The target is a response regulator receiver protein from Desulfovibrionaceae.

Target sequence: MHILTVTSRPAAFTEFLAALAEDGVETALAQTAGAALDRVKNEPPTLVLVDQGLADAEAFGLVARLMRTNAAVHTAVVSDLSPEDFHEAGEGLGILAAIPPHPSATDARALLGTLRLLGC

Starting minibinder: LSERSRLLLIRGFNRALNRAIEAARRRRAAELGRPLEEAEVAEEDFQAALARPRRIFAGLREEVERAERRQ

A model of the two together, with the target as the first chain:
Amino acid sequence: MHILTVTSRPAAFTEFLAALAEDGVETALAQTAGAALDRVKNEPPTLVLVDQGLADAEAFGLVARLMRTNAAVHTAVVSDLSPEDFHEAGEGLGILAAIPPHPSATDARALLGTLRLLGC
Amino acid sequence: LSERSRLLLIRGFNRALNRAIEAARRRRAAELGRPLEEAEVAEEDFQAALARPRRIFAGLREEVERAERRQ
């Protein structure tokens, strides 16, 4: 299992990424949308986690570009929107989950549970 | 709607969309006379590929929601 995290603030993900690695997940980072798209073309991950605040794309815009590149790759989006607002903003983009802005080890395990349920 | 059902519907949508995009990429490669890896789907073809999966899976979501309310 391979998870690509796309964030301009990787320090916020230290606990989250450590928990993924403890469960034997291969983790990678990209700090821009362009780097993420190149990585997905060359080595498609199981899931791309898209953070807010990227210099070169809006988060939901990157999700749409990822779908256009390879829709078999799953996505999750870092967001503090309410569930209702997240549903409206991400409707029709096939996003599996919202991840909070300072994700914990518990959040990492929940994401893995979601992926395991889907057979990943 | 249960969490399991929601996730399975999302997976189904993503798989259906991926098949539509791959078909569009194959058509583009043939039009250009280029290898599949070099053919990129235009934005308008991508939006067209979204339409059918969105319609089908919206309807299926409603049906699953009704079925789960009876349980």

All structures and outcomes described here are predictions from computer models, and none has been checked by experiment.

Round 1 makes the substitution F46->D in the binder's second helix, where the phenylalanine lies against target residues M67 and R68. Predicted affinity is much lower, and the variant has no reliable bound pose. Aspartate might seem a natural partner for arginine, but the ring probably serves to cover the methionine and the hydrocarbon stem of R68, which a short, charged group cannot do.

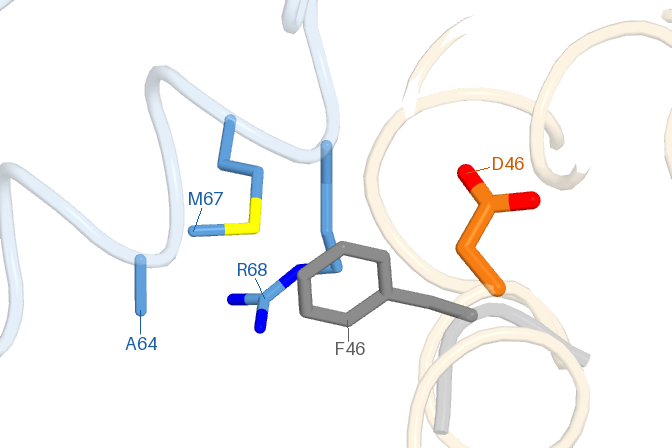
F46->D beside target residues A64, M67 and R68, with the old side chain in gray, the new one in orange and the target's residues in blue. Only one of the repeated predictions is pictured each time, with dashes for its possible hydrogen bonds; the text counts only contacts that most of the models share.

Round 2 combines R4->E and L7->F in the binder's first helix. R4 grazes the target's L117, while L7 rests on its T114 and L118. The variant is predicted to bind far worse, and cannot be placed on the target with confidence. Either the reversed charge or the bulkier side chain could be responsible.

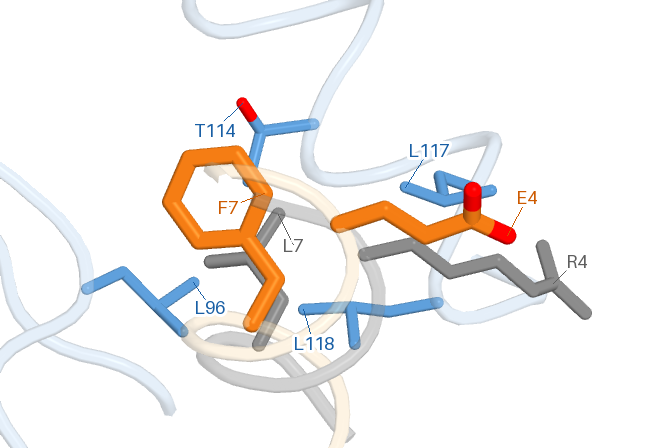
R4->E and L7->F with target residues L96, T114, L117 and L118.

Round 3 introduces A42->D in the loop between the binder's helices, where the alanine just reaches the target's R68. Predicted affinity is higher, and this becomes the best design so far. D42 also makes only marginal contact with R68, and binder E40 loses its salt bridge to target K41. The contacts do not explain the gain, though a negative charge near the arginine may be favorable even without a direct bond.

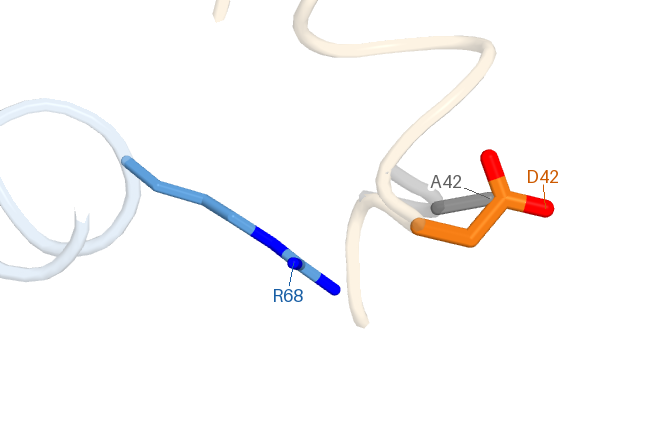
A42->D next to the target's R68.

Round 4 tries L17->F in the first helix, at a leucine that packs against target M67 and A71. This design is predicted to bind much worse. The ring meets the same residues, but binder L7 loses contact with target L118, and binder N18 loses its hydrogen bond to the backbone of A71. Losses so far apart suggest that the larger side chain shifts the whole helix.

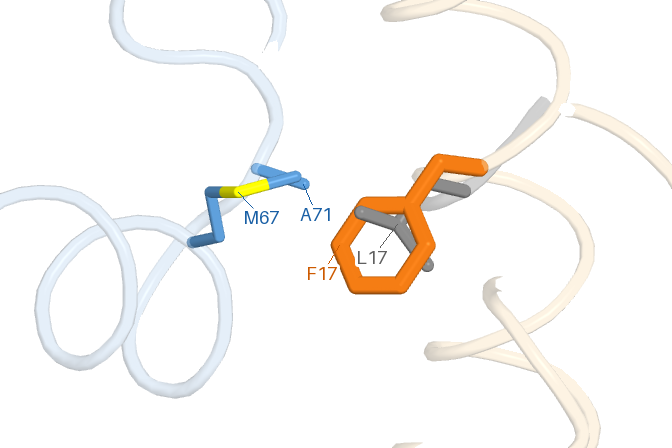
L17->F with target residues M67 and A71.

Round 5 makes L32->E late in the first helix, where the leucine has no lasting contact with the target. Predicted affinity is essentially unchanged, and the substitution is not kept. The glutamate stays clear of the target too, which probably explains why a charge is tolerated here.

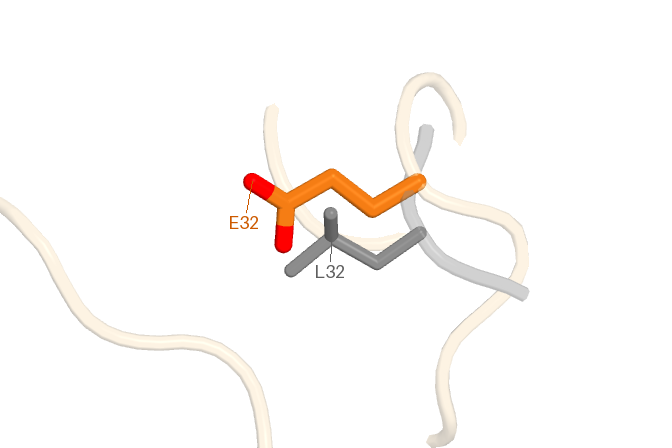
L32->E, with no target residue near enough to be drawn.

Round 6 pairs L7->S with F13->L, both in the first helix. In the best design so far, L7 touches target T114, L117 and L118, and F13 covers M67, G92 and G94. Predicted affinity is far lower, and no dependable pose emerges. Both substitutions remove nonpolar surface from the binding face, a likely cause, although their separate costs are unknown.

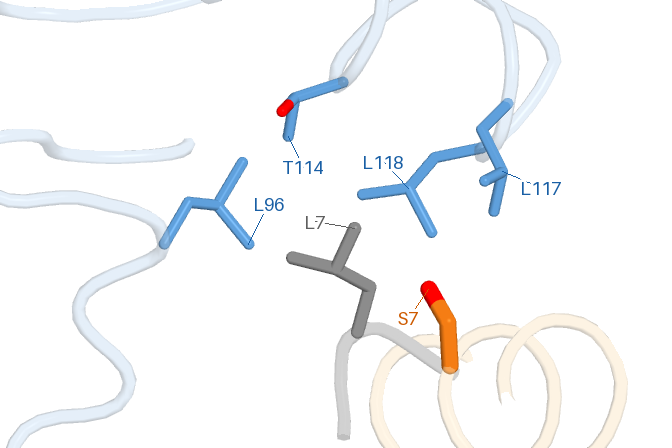
L7->S with target residues L96, T114, L117 and L118, the variant being laid onto the earlier design's pose.

Round 7 tests R4->E together with N18->M in the first helix. R4 brushes target L117, while N18 lies against A71 and A72 and hydrogen-bonds to the backbone of A71. The pair is predicted to bind worse. E4 now packs against L117, and M18 still covers the alanines, but methionine cannot replace the amide's hydrogen bond. That loss is a plausible cause, though the charge reversal may contribute.

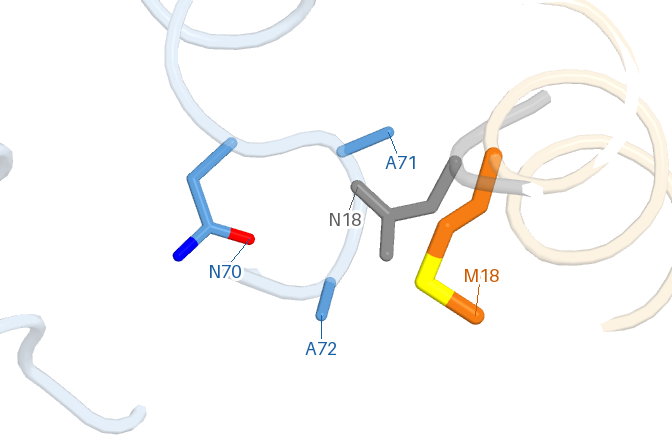
N18->M with target residues N70, A71 and A72.

Round 8 changes a residue at the edge of the first helix's binding face, L8->Q, where the leucine only skims target L118. Predicted affinity is lower. The glutamine skims L117 instead, and binder E40 recovers its salt bridge with K41. These small shifts give no clear explanation, but a nonpolar side chain may be the better neighbor for the target's leucines.

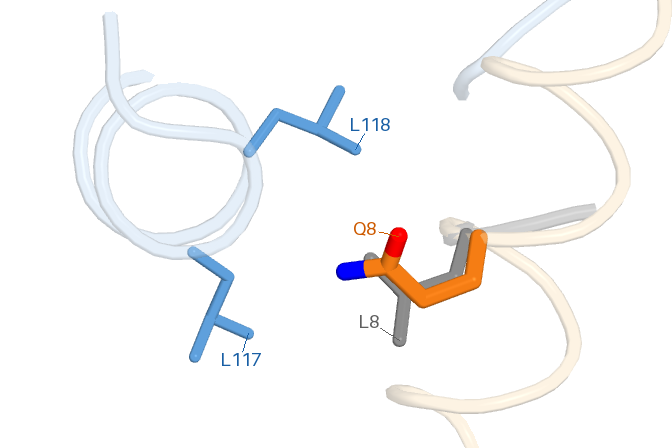
L8->Q with target residues L117 and L118.

Round 9 makes L7->F alone, replacing the first-helix leucine that sits on target T114, L117 and L118. The design is predicted to bind far worse. F7 retains T114 but loses the leucines, and binder N18 no longer bonds to the backbone of A71. This substitution could therefore account for the outcome of round 2 by itself. The site appears to select for shape as well as hydrophobicity, with a branched leucine fitting where a rigid ring does not.

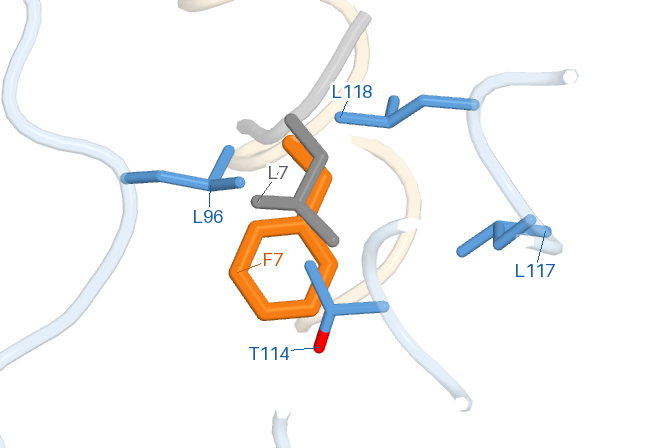
L7->F with target residues L96, T114, L117 and L118.

Round 10 introduces A24->L in the first helix, at an alanine that makes no persistent contact with the target. Predicted affinity is higher, and the variant takes over as the best design so far. L24 makes no such contact either, so the interface does not explain the result. The larger side chain may improve packing within the binder.

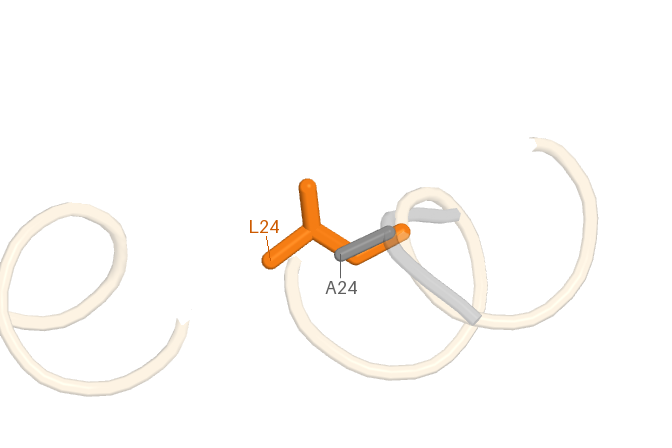
A24->L, with no target residue within drawing range.

Round 11 combines R4->L in the first helix with L50->R in the second. R4 now rests against target L117, and L50 lightly touches M67 and G92. The variant is predicted to bind about as well as before and is set aside. L4 loses steady contact, while R50 packs on G92 and hydrogen-bonds to its backbone. Binder R54 gives up its own bond to G92 and forms a salt bridge with target E91. Meanwhile binder F13 loses M67, and L17 loses A71. Gains and losses seem to cancel, with one arginine largely taking over another's job.

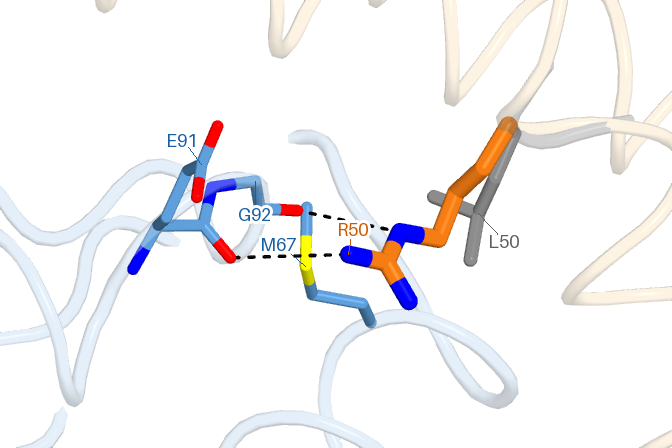
L50->R with target residues M67, E91 and G92.

Round 12 makes I21->L and A30->E in the first helix. I21 has only glancing contact with target M67, R68 and A71, and A30 has no steady contact. The pair is predicted to bind better, and both substitutions are carried forward. Their own contacts are unchanged, but binder N18 gains a hydrogen bond to the backbone of A72. Leucine suits a helix better than the beta-branched isoleucine and may help seat this stretch, though a contribution from E30 cannot be excluded.

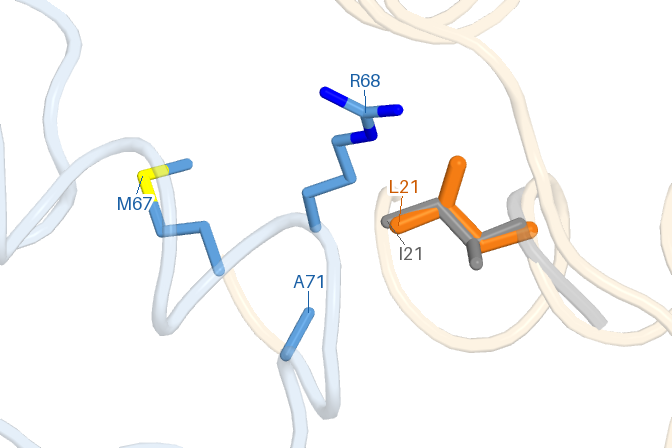
I21->L with target residues M67, R68 and A71.

Round 13 brings together L17->N and A20->L, about a turn apart on the first helix. L17 lies against target M67 and A71, whereas A20 stays off the target. Predicted affinity is higher, making this the best design so far. N17 only grazes M67 and A71, and L20 has no steady target contact. Elsewhere, binder L21 and E43 now pack against R68 and L50 against M67, while F46 loses target A64. Less bulk at position 17 may let its neighbors settle closer, consistent with round 4, but the gain could equally come from L20 bracing the binder.

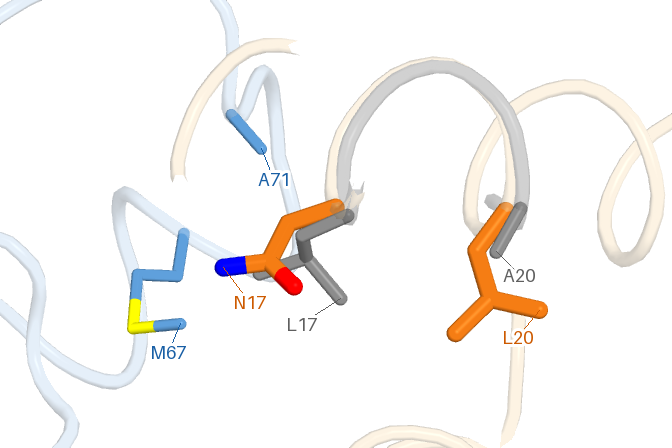
L17->N and A20->L with target residues M67 and A71.

Round 14 tests R25->M in the first helix with E43->H in the second. R25 hydrogen-bonds to the backbone of target R68 and T69, while E43 packs against R68 and forms a salt bridge with it. The resulting design is predicted to bind much worse. M25 has no stable contact, and H43 keeps the packing without the salt bridge. Losing the polar grip around R68 is the likely cause, though the cost cannot be divided between the substitutions.

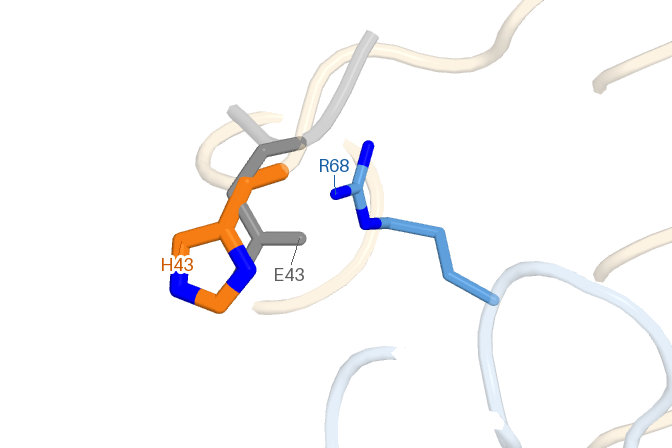
E43->H next to the target's R68.

Round 15 makes F13->T in the first helix, where the ring lies over target G92 and G94. Predicted affinity is much lower. Threonine no longer holds contact with the target. Binder I10 also loses I95, and R25 and R54 lose their backbone hydrogen bonds to R68 and G92, respectively. Glycines leave the target's main chain exposed, and a broad, flat ring probably covers it in a way that smaller side chains cannot, which also fits round 6.

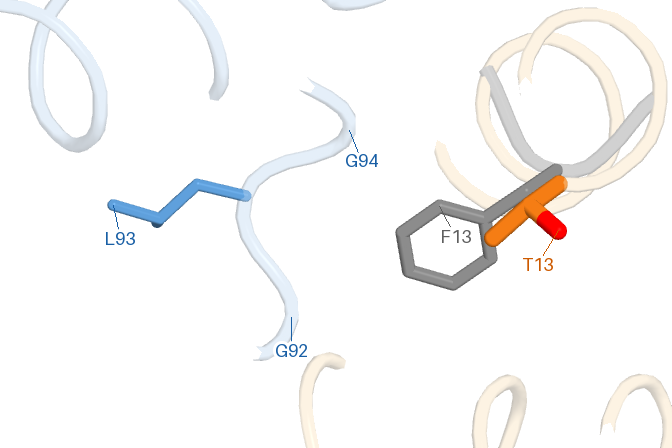
F13->T with target residues G92, L93 and G94.

Round 16 pairs N17->Y with L21->M in the first helix. N17 lightly contacts target M67 and A71, and L21 packs against R68 and N70. This variant is predicted to bind far worse. Y17 presses on M67 and A71, M21 moves to A71, and binder R61 picks up target H87. However, binder L7 loses L118, and N18 loses its backbone bonds to A71 and A72. The resemblance to round 4 points to the ring at position 17, although M21 may share the responsibility.

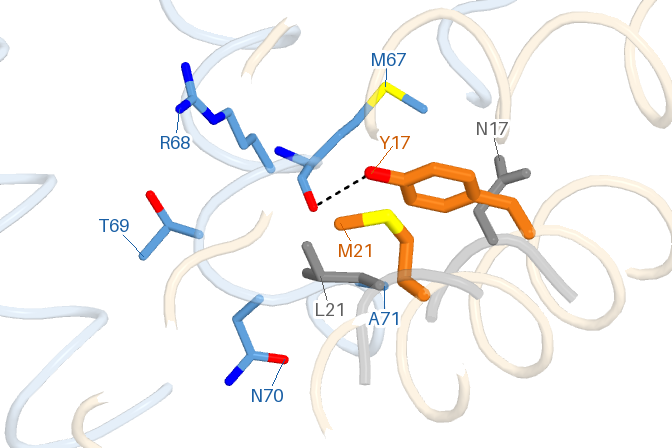
N17->Y and L21->M with target residues M67, R68, T69, N70 and A71.

The best design overall is the one from round 13, which carries L17->N, A20->L, I21->L, A24->L, A30->E and A42->D. It has a confidently modelled interface and is predicted to bind far better than the starting design.

Final sequence: LSERSRLLLIRGFNRANNRLLEALRRRRAEELGRPLEEAEVDEEDFQAALARPRRIFAGLREEVERAERRQ

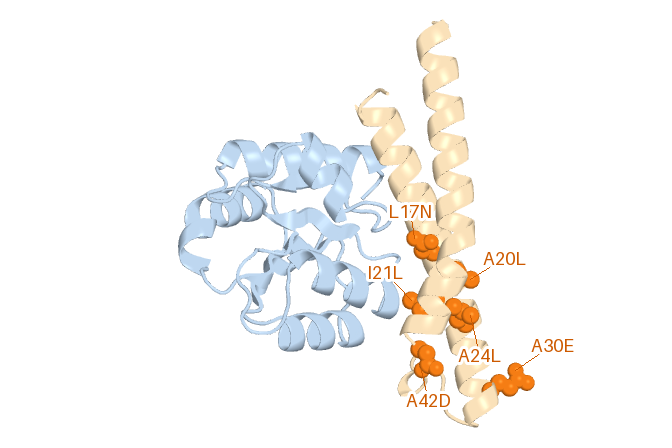
The whole final complex, with the target in pale blue, the binder in pale orange and the side chains that differ from the start as orange spheres.

Against this target, the predictions favor a binder with well-fitted nonpolar anchors: leucine at position 7 for the target's T114, L117 and L118, phenylalanine at 13 over G92 and G94, and phenylalanine at 46 against M67 and R68. Binder I10, L21 and L50 extend this packing, and leucine is preferred to glutamine at position 8.

The favored design also uses polar side chains to hold the target's backbone. Binder R6 bonds to L96, R11 to L118, N14 to G94, N18 to A71 and A72, R25 to R68 and T69, and R54 to G92, although several of these positions were never varied. Target R68 is a focal point, receiving a salt bridge from binder E43 and a hydrogen bond from the backbone of V41, with the favorable D42 nearby. Away from the interface, the predictions favor leucine at 24 and, in combination with N17, at 20.

The changes to avoid, as modelled, are aromatic rings at positions 7 and 17, small or polar replacements for the anchors, and combinations that strip away the polar bonds of N18, R25 and E43.